# Substitutions in a minibinder against 8-oxo-dGTP diphosphatase

A phenylalanine on a β-strand marks the binding site on the target, 8-oxo-dGTP diphosphatase from Halobacteriovorax. The starting design, a 93-residue minibinder, faced this site with its second and third helices.

Target sequence: MVTPVSIVILIRSIEKGSLELWMQERVEDGPLNGLLEFPGGKIEAGEDSHQAARREFLEEASVSLSKTFLFKIKTHTYKDRSVCLFVHFAQGDDVSPANGQWFKFNFNEMSLPYKERLPEVNYEIIDDLLNYIDRHQRAGMLENIWAQKS

Starting binder: SKIVKKMIKKLKKGIKKLKKAIKKAKKAAKKMAKKDPKKAKKLKKLGRELEAEKEQAQIILDNLEEHGPKNPAIIANIVLMVEKLLGIDINDD

In silico complex, binder last:
Amino acid sequence: MVTPVSIVILIRSIEKGSLELWMQERVEDGPLNGLLEFPGGKIEAGEDSHQAARREFLEEASVSLSKTFLFKIKTHTYKDRSVCLFVHFAQGDDVSPANGQWFKFNFNEMSLPYKERLPEVNYEIIDDLLNYIDRHQRAGMLENIWAQKS
Amino acid sequence: SKIVKKMIKKLKKGIKKLKKAIKKAKKAAKKMAKKDPKKAKKLKKLGRELEAEKEQAQIILDNLEEHGPKNPAIIANIVLMVEKLLGIDINDD
């Protein structure tokens, strides 16, 4: 059984060597407490992945996003179930979301900061995103994927 | 599957159309640059919007070709994205 899930990564302060990502801290009793995650959830009947991403972000971060960009579709398999992640990003330079924090990442580092707080799948997603943004920035093509206001 | 092959074909055709539209927008913006700088700016913005649509189509196409989706629920979600992106009905013959 594969469950379609949307997440959205709000990005701000893209510079030559760094950017910031909006993440939320998981609060629970147990070993998952304090882990960093992105707003998101199951894609509901009648929604596309962008609609689900925007709905979940509004529910979890109290901001209505108008534009999201799909950058990756990624399947993650557990023992007896799988999810297919539709991973989007959105421009956050003038956005004030709730229930989370901004985390800074530098391009071209050997490993990500906050590694002990990142589930493996989120580590992989962030690494892929950083490479994607850096590649477009170096090619002078960032505006093709970034000029859209959220 | 038949629906996946149909989506790949429509995405490739859509990407070709987007490439042509991008060229036209850039050419029109360049032609208008001295005559009406405000209109030229609007045409440049249109070109960037079309580039974004082309990139979205390319990401979906690459996923379909690389992974060859096997799961019906994932296929259904991708169909919805393609229909909205290209302004089409996949089942429309």

All structures and outcomes below were predicted by a model, and none was verified by experiment. Each trial was compared with the parent, the best design at that point.

## Trial 1: Glu51→Phe

Glu51→Phe, in binder helix 2, was predicted to be helpful and was carried forward. The glutamate had touched only target Asn144, whereas the ring also reached Met141 and Ile145. An aromatic side chain probably suited these nonpolar neighbours better than a carboxylate.

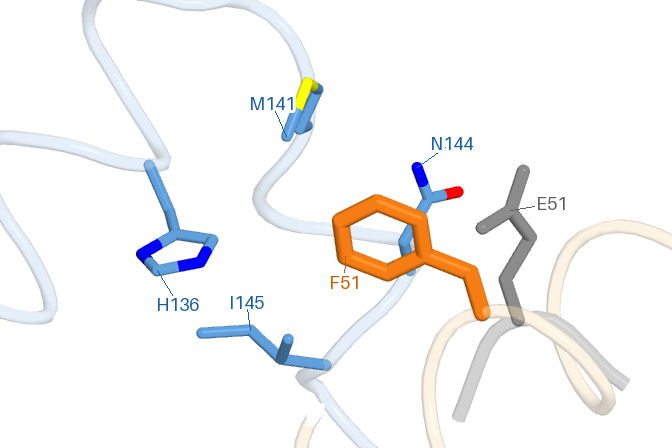
Binder Glu51→Phe, with the old side chain gray, the new one orange, and target His136, Met141, Asn144 and Ile145 blue. Here and below, any dashes link polar atoms that lie close in one sampled model; only those that persist from model to model count as bonds in the text.

## Trial 2: Arg48→Leu + Ile78→His + Lys84→Tyr

Arg48→Leu + Ile78→His + Lys84→Tyr was predicted to be very harmful and was discarded. In the parent, Arg48 and Lys84 formed salt bridges with target Glu143 and Asp48, respectively, and binder Ile78 rested against target Phe86. The variant could not be placed reliably, and no single substitution could be blamed.

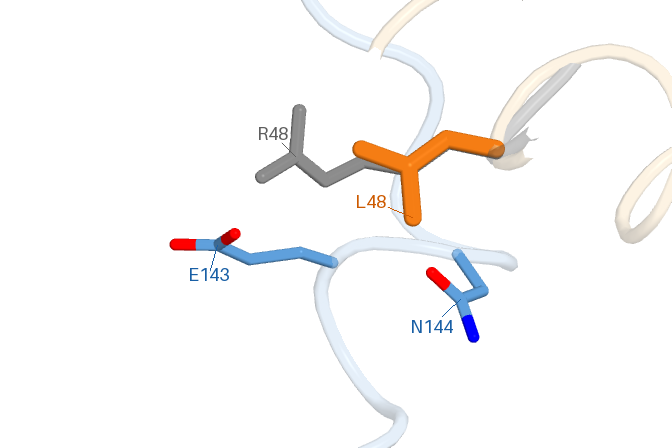
Binder Arg48→Leu, superimposed on the parent's pose, beside target Glu143 and Asn144.

## Trial 3: Ala52→Trp

Ala52→Trp, in helix 2, left predicted binding about the same and was not kept. Alanine had only grazed target Phe69 and Asn144, while tryptophan lay against Lys67, Phe69 and Ile145. There was apparently room for bulk, but the added contact brought no clear benefit.

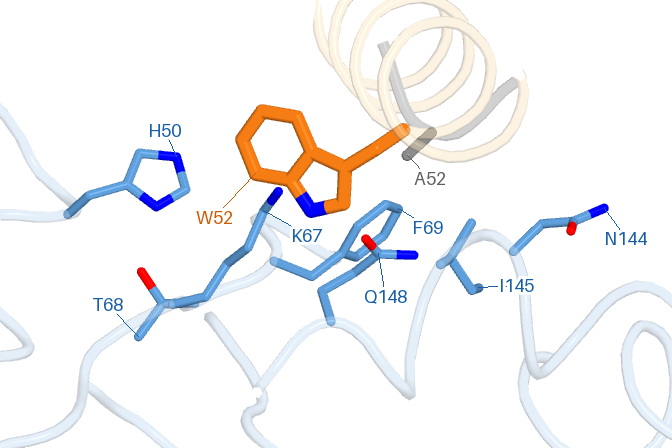
Binder Ala52→Trp near target Lys67, Phe69, Asn144 and Ile145.

## Trial 4: Leu80→Asn

With Leu80→Asn in helix 3, the design was predicted to bind more weakly, so the parent stayed. Leucine had leaned on target Asp48, but the more polar asparagine found no lasting partner. Helix 2 also lost contacts with target Phe69 and Ile145, suggesting a wider disturbance.

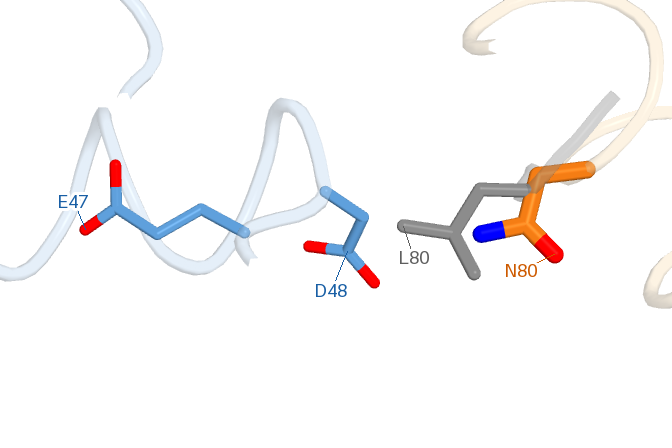
Binder Leu80→Asn beside target Glu47 and Asp48.

## Trial 5: Glu55→Lys

Glu55→Lys, in helix 2, was predicted to weaken binding greatly and was rejected. The glutamate had touched target Phe69 and hydrogen-bonded to Tyr132 and His136. The lysine variant had no dependable position on the target, plausibly because its ammonium group cannot accept hydrogen bonds.

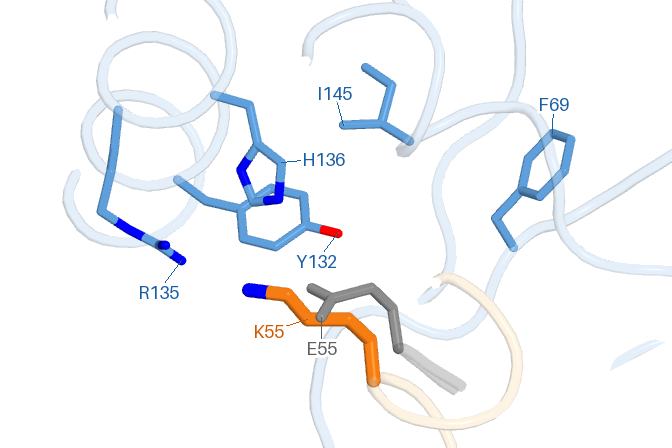
Binder Glu55→Lys with target Phe69, Tyr132, Arg135 and His136.

## Trial 6: Ile59→Glu

Much weaker binding was predicted for Ile59→Glu, which was dropped. From helix 2, isoleucine had covered target Phe69, Leu70 and Phe71. The model gave no trustworthy arrangement for the variant, likely reflecting the cost of burying a charge against this hydrophobic strand.

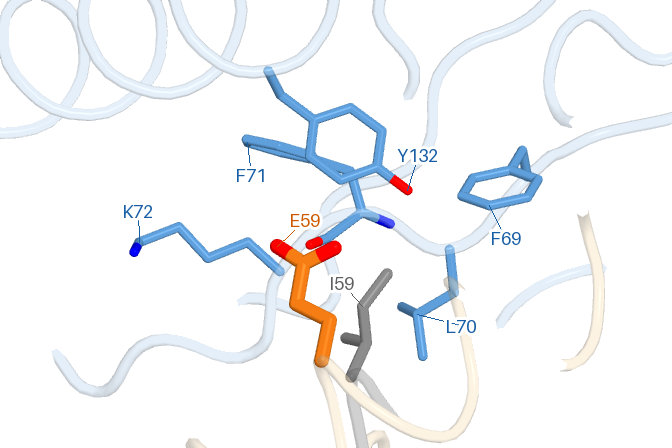
Binder Ile59→Glu, overlaid on the parent's pose, with target Phe69, Leu70 and Phe71.

## Trial 7: Asn77→Thr

The Asn77→Thr variant was predicted to bind more tightly and became the parent. Both side chains met target Ile43 and Phe86 from helix 3, though threonine's methyl group may have suited that nonpolar pair better. Elsewhere, the gains included a hydrogen bond from binder Gln56 to target His50, and the losses included one from binder Asn63 to the backbone of target Ile73.

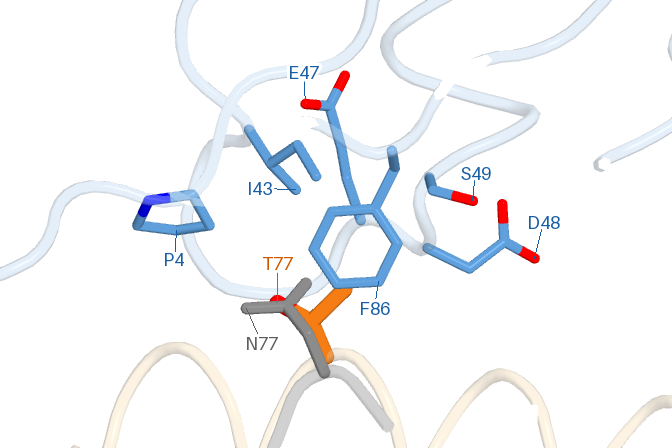
Binder Asn77→Thr near target Pro4, Ile43 and Phe86.

## Trial 8: Phe51→Glu + Ile59→Thr + Ile74→Val

Phe51→Glu + Ile59→Thr + Ile74→Val was predicted to be strongly harmful and was set aside. Position 51 lost target Met141, position 59 lost Leu70, and position 74, in helix 3, lost Val2 and Pro4. The hydrogen bond between binder Glu55 and target Tyr132 also disappeared. Reduced hydrophobic coverage was a likely cause, although each substitution's share was unresolved.

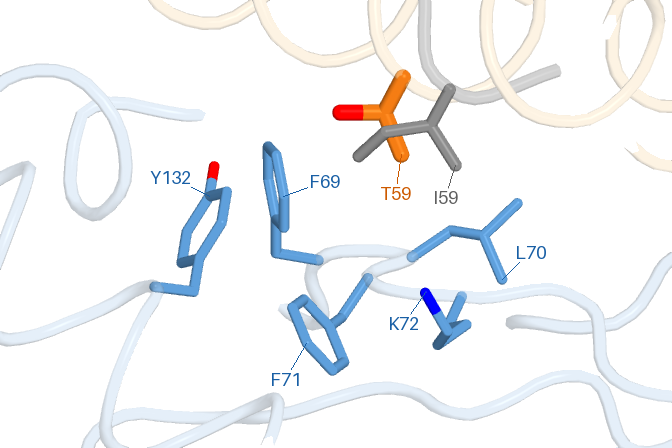
Binder Ile59→Thr with target Phe69, Leu70 and Phe71.

## Trial 9: Met81→Arg

Met81→Arg, in helix 3, made predicted binding far weaker and was rejected. Methionine had fitted against target Asp48, Ser49 and Phe86. Arginine instead hydrogen-bonded to target His50, which lost its bond to binder Gln56. The charged group seemed a poor replacement for a nonpolar side chain beside Phe86.

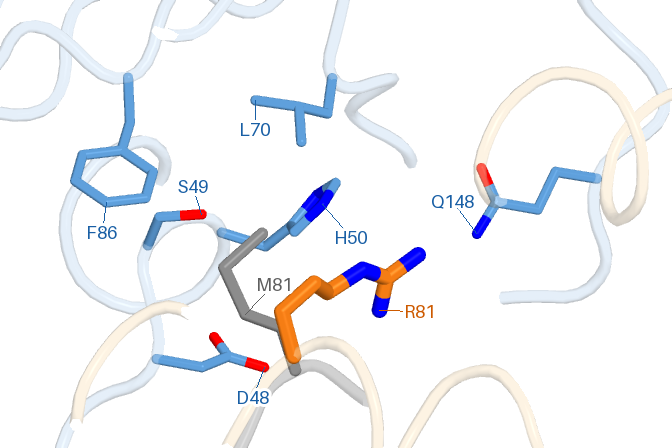
Binder Met81→Arg among target Asp48, Ser49, His50 and Phe86.

## Trial 10: Ala52→Ser

Ala52→Ser was predicted to be harmless, but offered no gain and was not adopted. Like alanine, serine only brushed the target around Phe69 and Asn144, so its hydroxyl apparently added little.

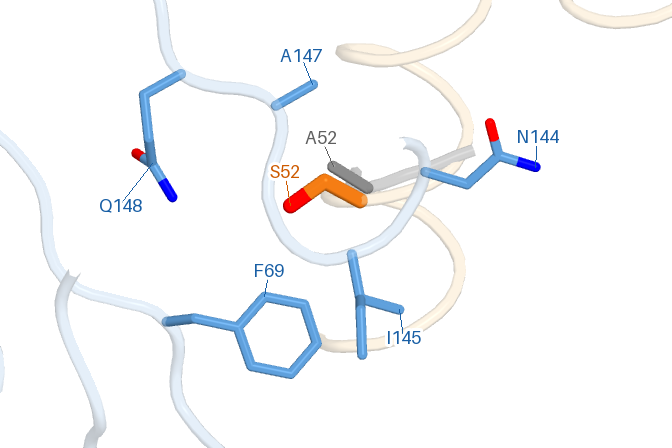
Binder Ala52→Ser near target Phe69, Asn144 and Ile145.

## Trial 11: Ala52→Val + Asn63→Tyr + Lys84→Arg

Tighter binding was predicted for Ala52→Val + Asn63→Tyr + Lys84→Arg, and all three entered the parent. In helix 2, valine made firmer contact with target Phe69, while tyrosine kept the contact with Ile73 and added Cys84. In helix 3, arginine preserved lysine's salt bridge to target Asp48 and hydrogen bond to Gln51. Binder Phe51 also reached target His136. Broader coverage may have helped, but no substitution could be credited alone.

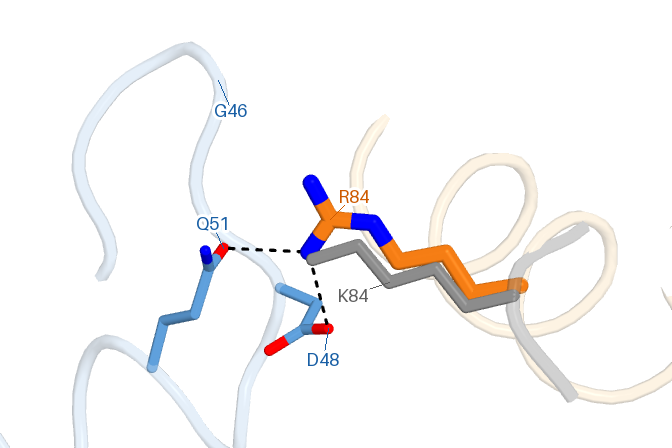
Binder Lys84→Arg with target Gly46, Asp48 and Gln51.

## Trial 12: Gln56→Arg

Gln56→Arg, in helix 2, was predicted to be neutral, and glutamine was retained. Arginine still hydrogen-bonded to target His50 but gave up Leu70, including the bond to its backbone. New contacts elsewhere, with target Ile73 and Gly46, may have compensated.

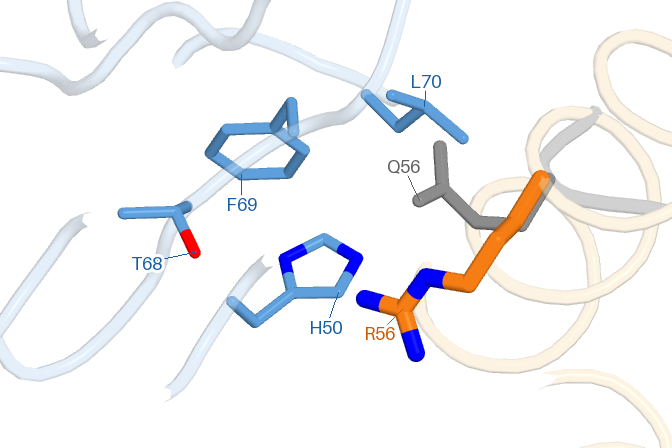
Binder Gln56→Arg beside target His50 and Leu70.

## Trial 13: Leu80→Arg

Predicted binding hardly changed with Leu80→Arg, which was not kept. Leucine had lain along target Glu47 and Asp48, whereas arginine touched Gly46 and Glu47 and hydrogen-bonded to the latter's backbone. Unlike asparagine, it stayed on this loop, which may explain why it was tolerated.

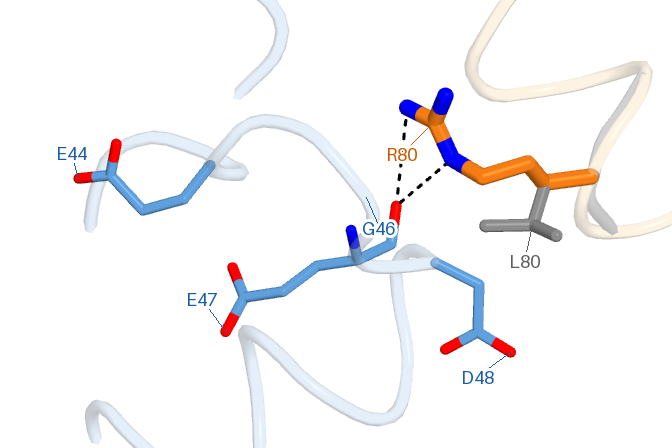
Binder Leu80→Arg with target Gly46, Glu47 and Asp48.

## Trial 14: Val52→Met

Val52→Met was predicted to make little difference, so valine remained. Methionine extended beyond target Phe69 to Asn144 and Ile145, but binder Phe51 lost its own contact with Ile145. Even a new salt bridge between binder Glu49 and target Lys67 yielded no net advantage.

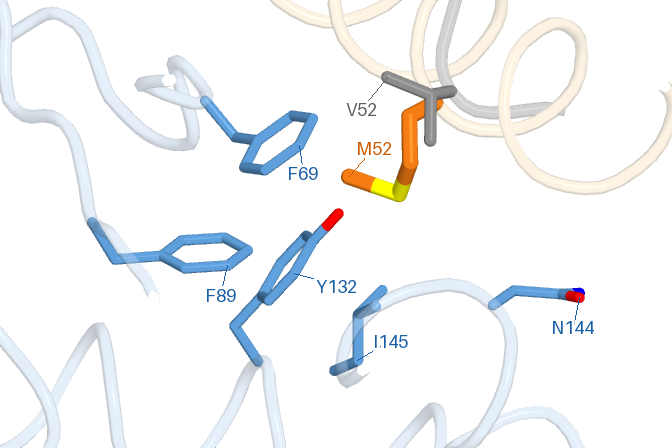
Binder Val52→Met near target Phe69, Asn144 and Ile145.

## Trial 15: Leu80→Ile

Leu80→Ile was predicted to be harmless and did not replace the parent. Isoleucine maintained the contacts with target Glu47 and Asp48 and added Gly46, apparently doing much the same job as its isomer.

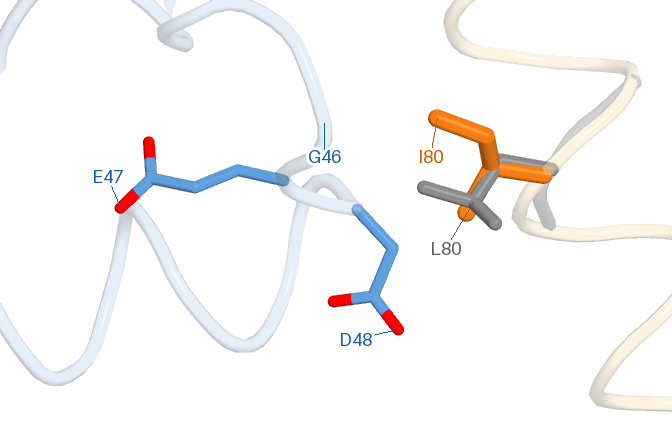
Binder Leu80→Ile beside target Gly46, Glu47 and Asp48.

## Trial 16: Arg48→Asn + Ala73→Glu + Leu80→Ala

Arg48→Asn + Ala73→Glu + Leu80→Ala was predicted to be harmful and was discarded. Position 48 nearly lost target Asn144, position 73 stayed against Pro4, and position 80 no longer held Glu47 or Asp48. Binder Phe51 also parted from target His136. The lost loop contact echoed Leu80→Asn, though the cause was not isolated.

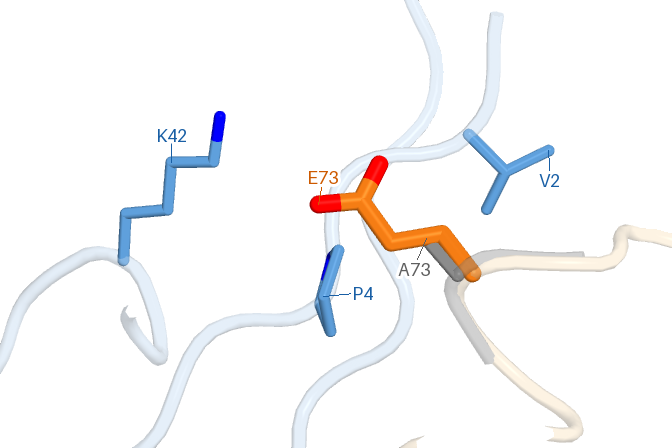
Binder Ala73→Glu with target Val2, Pro4 and Lys42.

## The final design

The best design came from trial 11 and carried Glu51→Phe + Ala52→Val + Asn63→Tyr + Asn77→Thr + Lys84→Arg. It was predicted to bind far more tightly than the starting design, and its interface was modelled with confidence.

Final binder: SKIVKKMIKKLKKGIKKLKKAIKKAKKAAKKMAKKDPKKAKKLKKLGRELFVEKEQAQIILDYLEEHGPKNPAIIATIVLMVERLLGIDINDD

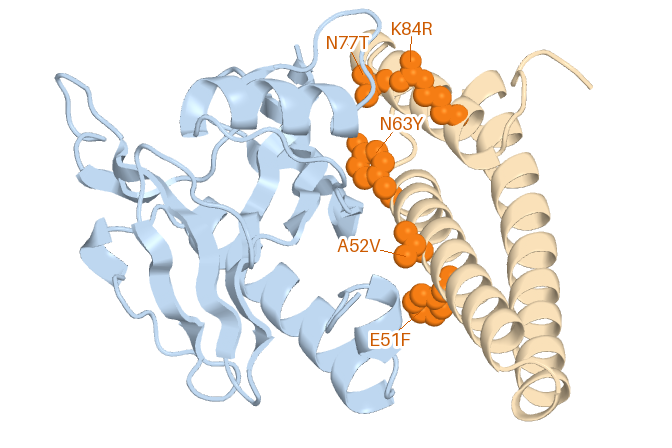
The final complex, with the target pale blue, the binder pale orange and the side chains that differ from the start as orange spheres.

## What this target wants from a binder

Along binder helix 2, the predictions favored phenylalanine at 51 against target Met141 and Ile145, glutamate at 55 for hydrogen bonds to Tyr132 and His136, and a hydrophobic residue at 59 over Leu70 and Phe71. Tyrosine at 63 was supported only in combination.

Along helix 3, they favored threonine at 77 and methionine at 81, both beside target Phe86, and a side chain at 80 able to stay on the target's Gly46–Asp48 loop, as leucine, isoleucine and arginine did. The better designs also kept isoleucines at 74 and 78 and a positive charge at 84 facing target Asp48, though these positions were never varied alone.

Binder position 52 tolerated small and large residues, and 56 accepted arginine. The predictions argued against reversing the charge at 55, placing glutamate at 59 or arginine at 81, and losing the loop contact at 80.